Researcher: The target is an SRPBCC family protein from Bradyrhizobium: MSKLEFVYVTYIETTPEKLWQALTDGDFTERYWFGHRIASDWNVGSLYRFTKGGAPHSEGEVLVSDPPKQLVYTFDGCTEESRRESTSRVTFDIEPSGKSVKLTVTHDDLDEGGVTYCDISGGWPIVLSGLKSLLENGRVLSVDLPQKAKETVDA

The starting minibinder is: GFEELLEEIKNDKLYDKVKEYYEEYKEFREAYKRGELSREDIIDLADRTFDLMDKAKNPQVRAVLRVLYKMQLMLLDRAFPEKEGYFGAPNQ

Predicted complex (target, then binder):
């Protein structure tokens, strides 16, 4: 089965350490990640997950934790459709660049025929633009969240 | 089914706990059919299952627990649906 890759690169006027905190601390992710709080001890082999309002959402396993340079974790979706897809992988590469840092987000091992690729392709630009605004300006972006059409779930 | 996966770990020290969480899931599934499932109860079970999965050292046990956890989340979504957004985020 073919695997897809999504890559997003942005430059953020911040420090590598602050960007690491914003990626790993639920107090930060709640502000820019659709109200979702990430939690983990961030040790390799440990799990992480996102929650909102106490309810569990996406989760995965920490594969690399090299602060403040690289974070890699697996990604499993939390919706009925996405739970059937193969586990994918997310890589955050943080590279100093003058007064800024270059953040490269690579989301790979995505199923070609699944829903996750489209979901994260729409989601990453919003999340990462909000992250950039938060770190540079102290406030997230004010955007309307796009809504995906959803079939009625009946018999 | 899941019973076959559970039998694969019958010699592991966590077998009884995984079986206990599976029996609890089945009780909640029946409660859902009766319109009696509590959102807090299924979330609490999911939280306990996640914690056990995070602590499990045996990859086979962790894999079995992941299946059970996903079954619990599917029940949560079915019983208490929310509009779908990006990264599985609920719409307002």
């Amino acid at each position: 089965m073919s695997k897809l890759e999504f890559v997003y690169v942005t430059y953020i006027e911040t420090t590598p350490e602050k960007l690491w905190q914003a990626l790993t601390d639920g107090d930060f992710t709640e502000r820019y990640w659709f109200g979702h709080r990430i939690a983990s001890d961030w040790n390799v082999g440990s799990l992480y997950r996102f929650t909102k309002g106490g309810a569990p959402h996406s989760e995965g396993e920490v594969l690399v934790s090299d602060p403040p340079k690289q974070l890699v974790y697996t990604f499993d979706g939390c919706t009925e459709e996405s739970r059937r897809e193969s586990t994918s992988r997310v890589t955050f590469d943080i590279e100093p660049s003058g007064k800024s840092v270059k953040l490269t987000v690579t989301h790979d091992d995505l199923d070609e025929g699944g829903v996750t690729y489209c979901d994260i392709s729409g989601g990453w630009p919003i999340v990462l633009s909000g992250l950039k605004s938060l770190l540079e300006n102290g406030r997230v972006l004010s955007v309307d969240l796009p809504q995906k059409a959803k079939e009625t779930v009946d018999a | 089914g899941f019973e076959e996966l559970l039998e694969e770990i019958k010699n592991d020290k966590l077998y009884d706990k995984v079986k206990e969480y599976y029996e609890e899931y089945k009780e909640f599934r029946e409660a859902y059919k009766r319109g009696e499932l509590s959102r807090e109860d299924i979330i609490d079970l999911a939280d306990r299952t996640f914690d056990l999965m995070d602590k499990a050292k045996n990859p086979q046990v962790r894999a079995v627990l992941r299946v059970l956890y996903k079954m619990q989340l599917m029940l949560l979504d079915r019983a208490f649906p929310e509009k779908e957004g990006y990264f599985g985020a609920p719409n307002q």

Modeller: All structures and binding effects here are computed estimates, untested by experiment.

Researcher: Binder I43 in helix 3 rests on target A55 and P56, A46 grazes target R49 and P56, and loop residue F87 sits against target F34, F75, I120, G123, W124 and V127. With I43K+A46V+F87E, would binding remain the same?

Modeller: No, predicted binding falls sharply. The binder shifts, K43 reaches the target's G54 backbone, and E87 hydrogen-bonds to target H57. Removing an aromatic ring from that hydrophobic patch is the likely cost, though the edits aren't separated.

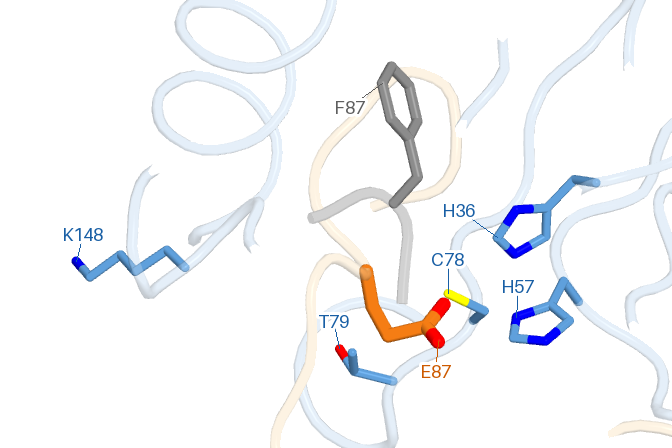
F87E near target H36, H57 and C78, with the old side chain gray, the new one orange and target residues blue. Dashes in these pictures mark polar contacts in a single prediction; the discussion ignores those that don't recur across predictions.

Researcher: I'm planning L73M in helix 4, where the leucine contacts target P56 and R83. What happens?

Modeller: Predicted binding increases. Methionine keeps both partners, and binder M74 gains contact with target R84. A flexible, unbranched side chain may let the helix settle better. This becomes the parent sequence.

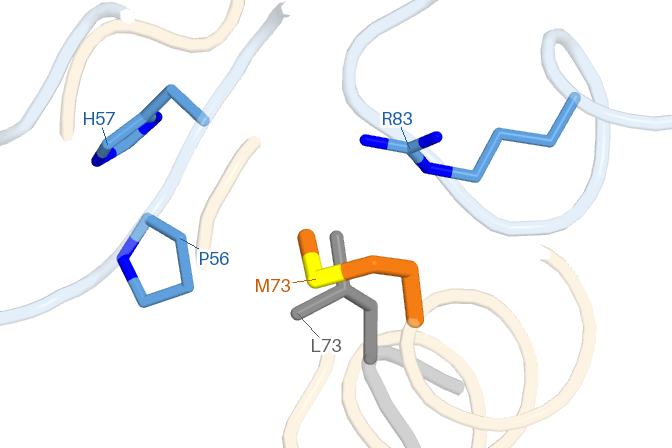
L73M with target P56, H57 and R83.

Researcher: I only have budget for improvements. Does R78F qualify? That helix 4 arginine forms a salt bridge with target E80 but lies near target R84.

Modeller: It doesn't; modelled binding drops steeply. F78 finds no lasting partner, and the binder moves, losing neighboring contacts. The salt bridge apparently outweighs any repulsion from R84.

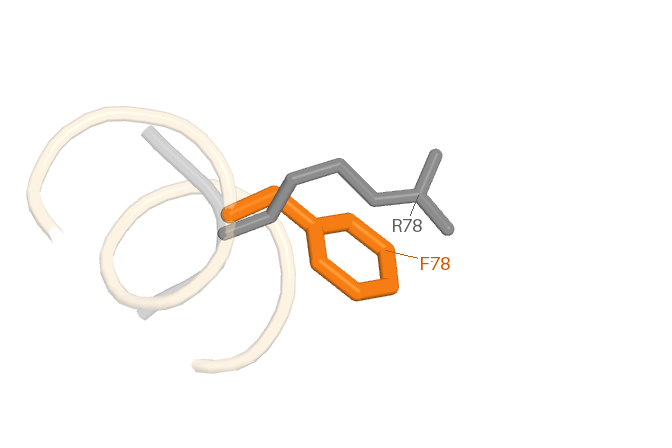
R78F, with no target residue close enough to draw.

Researcher: Does A63K+D77N+Y86F weaken binding? In helix 4, A63 has no steady partner, while D77 pairs with target R83 and touches T79 and E80. Loop residue Y86 lies against target F34, D119 and their neighbors.

Modeller: It is predicted to be stronger, and becomes the parent sequence. The pose changes, and F86 occupies a different pocket, lined by target W33, H36, F50, H57, S58, F75 and C78. N77 hydrogen-bonds to target R83 and the C78 backbone, while K63 stays free. Losing the hydroxyl may suit that aromatic pocket, but no edit can take sole credit.

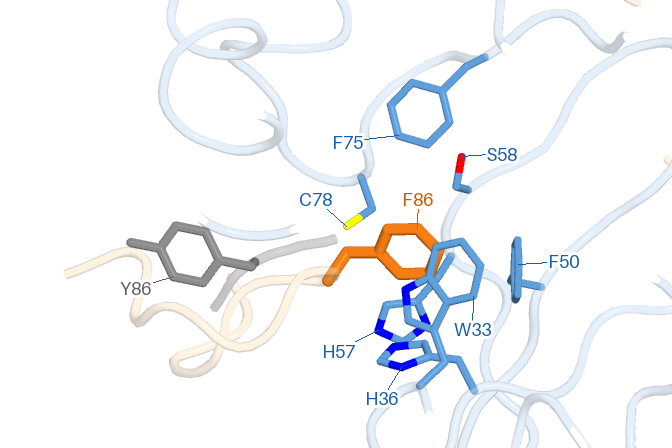
Y86F with target W33, H36, F50 and F75.

Researcher: What does R66H+M73W+E82L do to affinity? Helix 4's R66 now pairs with target E61, M73 touches target P56 and R83, and loop residue E82 touches target H57.

Modeller: It greatly reduces predicted affinity, leaving no reliable binding arrangement. A lost salt bridge or crowding by tryptophan could be responsible.

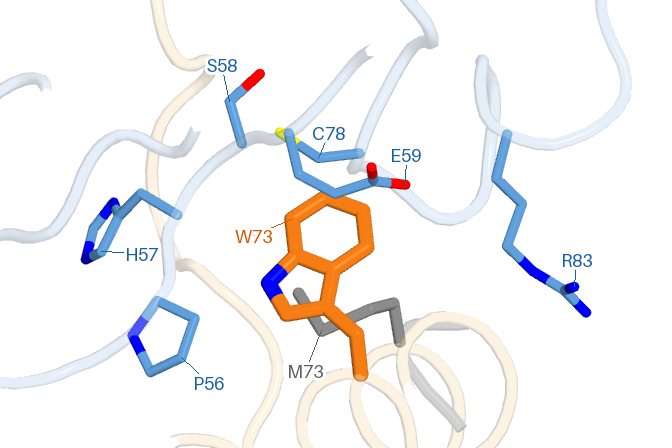
M73W with target P56, H57 and R83.

Researcher: Would dropping D54K+L76F+F86M mean missing a better binder? D54 in helix 3 hydrogen-bonds to the target's L47 backbone, L76 in helix 4 touches target P56, and F86 fills its pocket.

Modeller: No, predicted binding is about the same, so the parent sequence stays. In a shifted pose, K54 and F76 only brush the target, while M86 keeps most pocket contacts. New contacts from binder F50 and R66 may offset the losses.

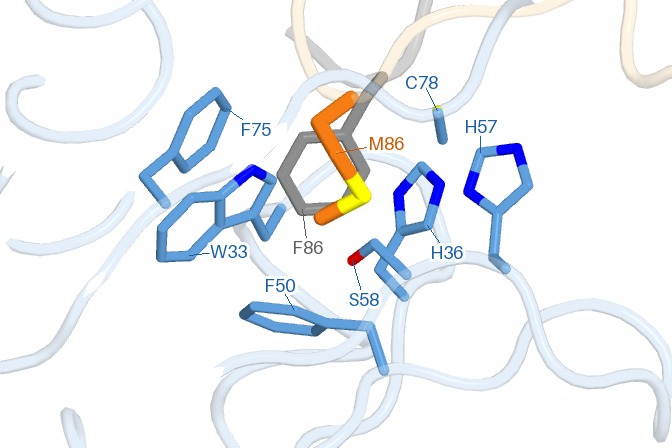
F86M with target W33, F50, H57 and F75.

Researcher: Helix 3's D47 forms a salt bridge with target R49. In helix 4, Y69 hydrogen-bonds to that arginine and touches target E59, and R66 pairs with target E61. Would D47Y+R66N+Y69R leave binding unchanged?

Modeller: No, computed binding decreases greatly. Y47 lies against target R49, T51 and P56, R69 pairs with target E59 and D76, and N66 has little contact. The new pairs seemingly cannot replace the original polar links to R49 and E61.

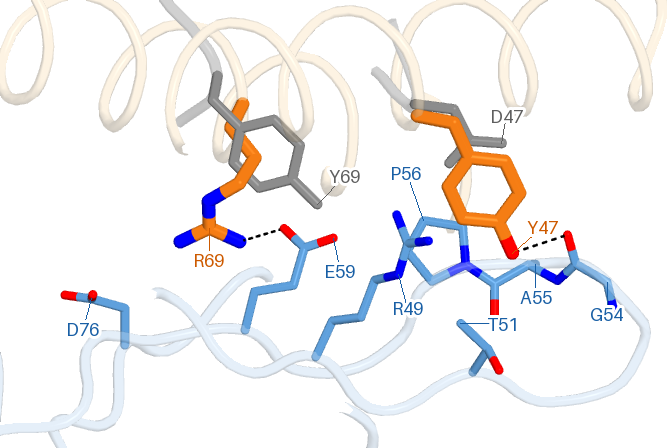
D47Y and Y69R with target R49, P56, E59 and D76.

Researcher: Suppose I introduce R62H+N77S+R78P, all in helix 4. R62 and N77 hydrogen-bond to the target backbone at G45 and C78 respectively, and R78 pairs with target E80.

Modeller: Predicted binding falls sharply, with no dependable placement of the binder. Proline removes the salt bridge and may distort the helix, though either other edit could contribute.

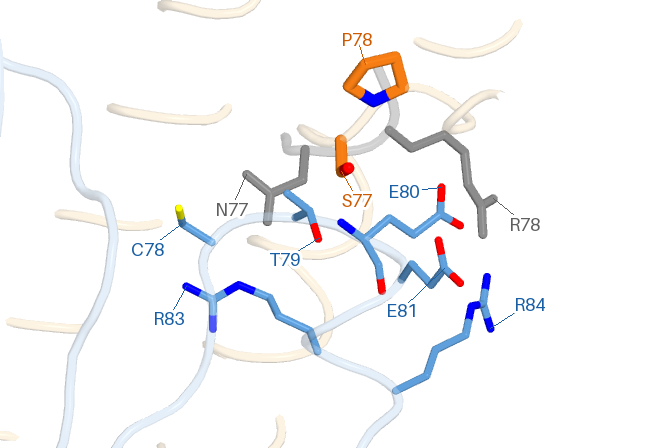
N77S and R78P with target C78, E80 and R83.

Researcher: Does R66I alone earn a place in the budget? It replaces the arginine paired with target E61.

Modeller: It doesn't; predicted binding goes down. I66 contacts target L47, while binder D54 loses its hold there. Hydrophobic contact seems a poor exchange for the charge pair.

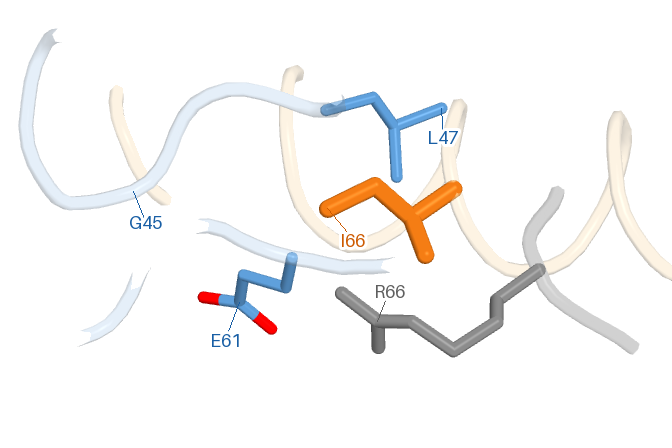
R66I with target G45, L47 and E61.

Researcher: Is A46L+Y69P+M74H a weaker binder? A46 skims target R49, Y69 engages target R49 and E59, and helix 4's M74 lies against target R83 and R84.

Modeller: Yes, far weaker in the prediction, with no trustworthy complex. Proline within helix 4 is my main suspect, since it lacks the backbone NH a helix needs and removes tyrosine's contacts.

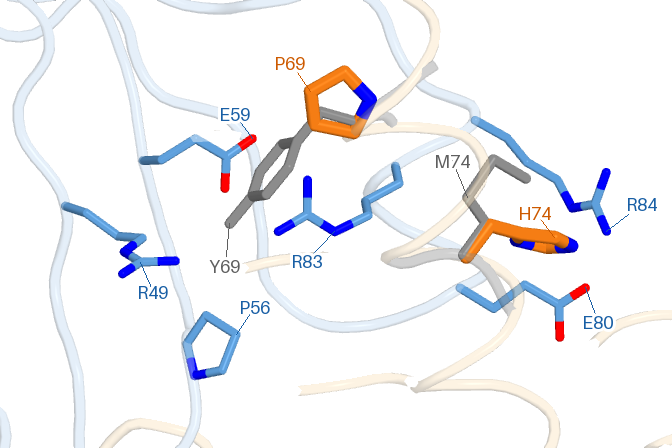
Y69P and M74H with target R49, E59, R83 and R84.

Researcher: How does M53R+M74F+F87L affect affinity? Helix 3's M53 touches target L47, M74 touches target R83 and R84, and F87 now sits against target W33, F75, I120, G123, W124 and V127.

Modeller: It reduces predicted affinity substantially. R53 adds a salt bridge to target E59, F74 touches target E80 and R83, and L87 retains the patch. The binder shifts, however, losing contacts from R66, M73 and R78 to target E61, R83 and E80. Those losses may matter, but the responsible edit is unclear.

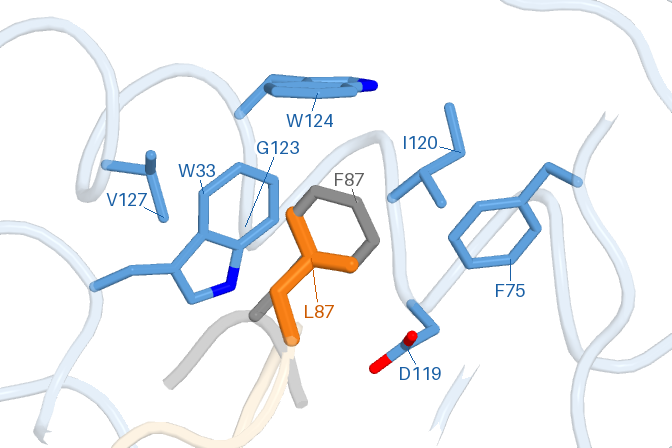
F87L with target W33, F75, I120 and W124.

Researcher: I'm tempted to skip F86M on its own, which replaces the ring in the target's W33 pocket. Would I miss an improvement?

Modeller: No, it is expected to bind about equally, and the parent sequence stays. Methionine keeps the backbone hydrogen bond to target W33 and every partner except H57. The pocket apparently doesn't require an aromatic ring.

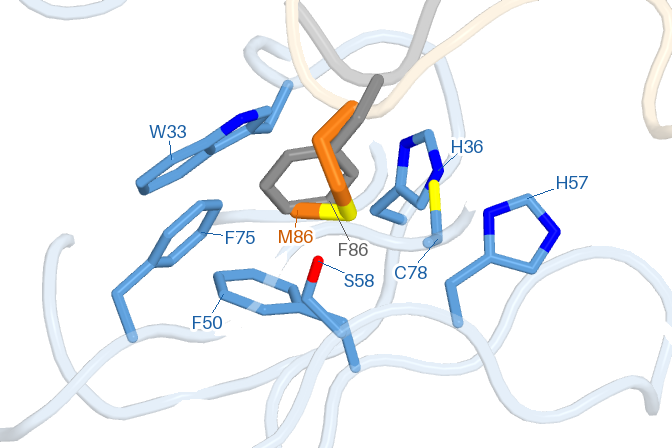
F86M with target W33, H36, F50 and F75.

Researcher: If M73E were the only difference, at the contact with target P56 and R83, would binding hold?

Modeller: No, predicted binding decreases markedly. E73 touches target P56 and H57 but loses R83 and lies near target E59. Repulsion between the glutamates probably explains why leucine and methionine suit this spot better.

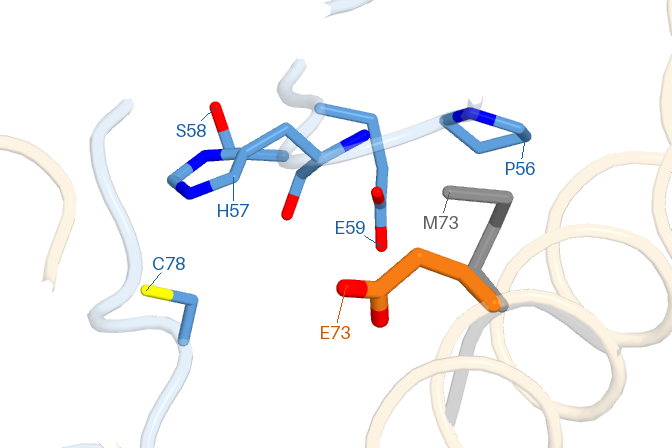
M73E with target P56, H57 and E59.

Researcher: What happens with F50E+D54F+N91H? In helix 3, binder F50 covers target L47, R49 and E59, and D54 bonds to the target's L47 backbone. Loop residue N91 grazes target T79.

Modeller: Predicted binding drops heavily, and the binder's position becomes uncertain. Replacing a ring that covers the target's strands with a charge near E59 is a plausible cause, though not an isolated one.

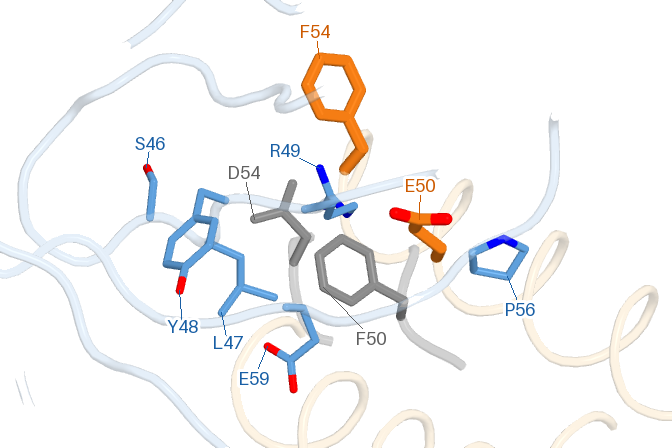
F50E and D54F with target L47, R49 and E59.

Researcher: Does Y69W+F86I+G88A qualify as an improvement? Y69 hydrogen-bonds to target R49, F86 fills its pocket, and loop residue G88 brushes target F34 and L145.

Modeller: It doesn't; computed binding is far poorer, without a credible pose. Tryptophan lacks tyrosine's hydroxyl, while branched isoleucine and the loss of glycine could restrict the loop. I can't distinguish these explanations.

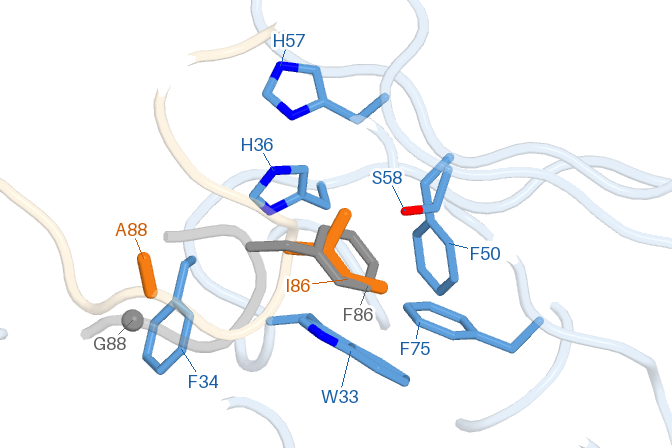
F86I and G88A with target W33, F34 and F75.

Researcher: Does R62H+M74N+N91S weaken binding? R62 bonds to the target's G45 backbone, M74 contacts target R83 and R84, and N91 hardly reaches target T79.

Modeller: Yes, considerably, according to the prediction. H62 and N74 hydrogen-bond to target S46 and R83 respectively, and S91 touches T79. Methionine's packing is gone, as is binder D54's hold on target L47, but the contacts don't clearly explain so large a drop.

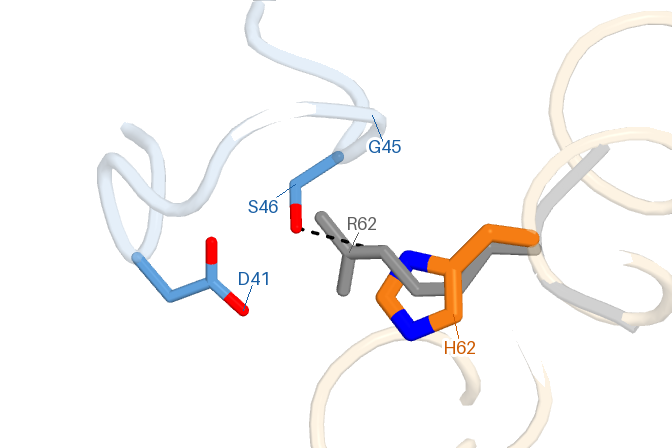
R62H with target D41, G45 and S46.

Researcher: What does N77V+E82Q+F86M do to affinity? N77 hydrogen-bonds to target C78 and R83, E82 rests on target H57, and F86 occupies the pocket.

Modeller: It raises predicted affinity and becomes the parent sequence. V77 lies against target T79, E80 and R83, Q82 hydrogen-bonds to target H57 and the P56 backbone, and M86 stays in the pocket. Since F86M alone is neutral, the gain probably involves valine's packing, glutamine's hydrogen bonds, or both.

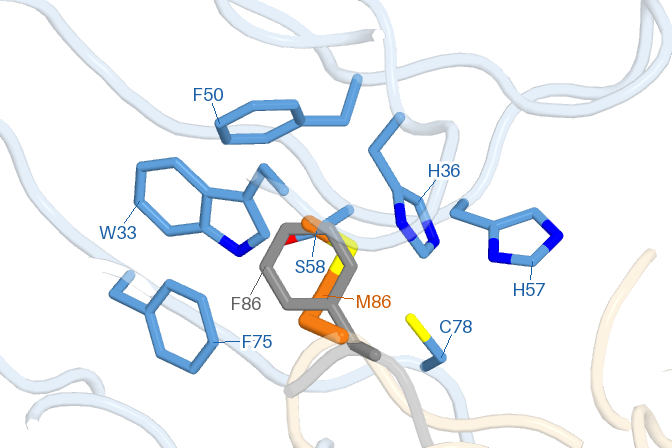
F86M with target W33, H36, F50 and C78.

Researcher: Which design is best overall?

Modeller: That last variant, carrying A63K+L73M+D77V+E82Q+Y86M relative to the start. It is predicted to bind far better, with a confidently modelled interface: GFEELLEEIKNDKLYDKVKEYYEEYKEFREAYKRGELSREDIIDLADRTFDLMDKAKNPQVRKVLRVLYKMQMMLLVRAFPQKEGMFGAPNQ

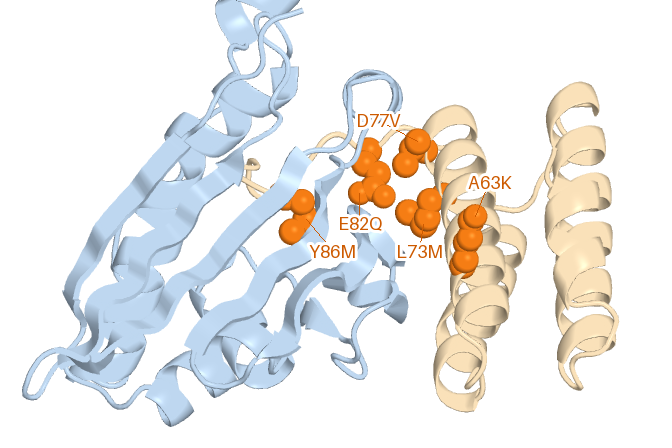
The final complex, with the target pale blue, the binder pale orange and side chains that differ from the start as orange spheres.

Researcher: What does this target want from a binder?

Modeller: The predictions favor hydrophobic anchors in the binder's loop: methionine or phenylalanine at 86 for the pocket lined by target W33, F50 and F75, and phenylalanine at 87 against target I120, W124 and V127. Methionine at 73 suits target P56 and R83. The best design also keeps binder F50 over target L47 and R49 and M74 against target R83, and adds V77 and Q82, although their individual contributions are unresolved.

Around these, the predictions favor arginines at 66 and 78 for target E61 and E80, with D47 and Y69 retained beside target R49. They argue against an acid at 73 and hydrophobic replacements for either arginine. With less certainty, because the edits come in combinations, they also disfavor acids at 50 or 87 and prolines in helix 4.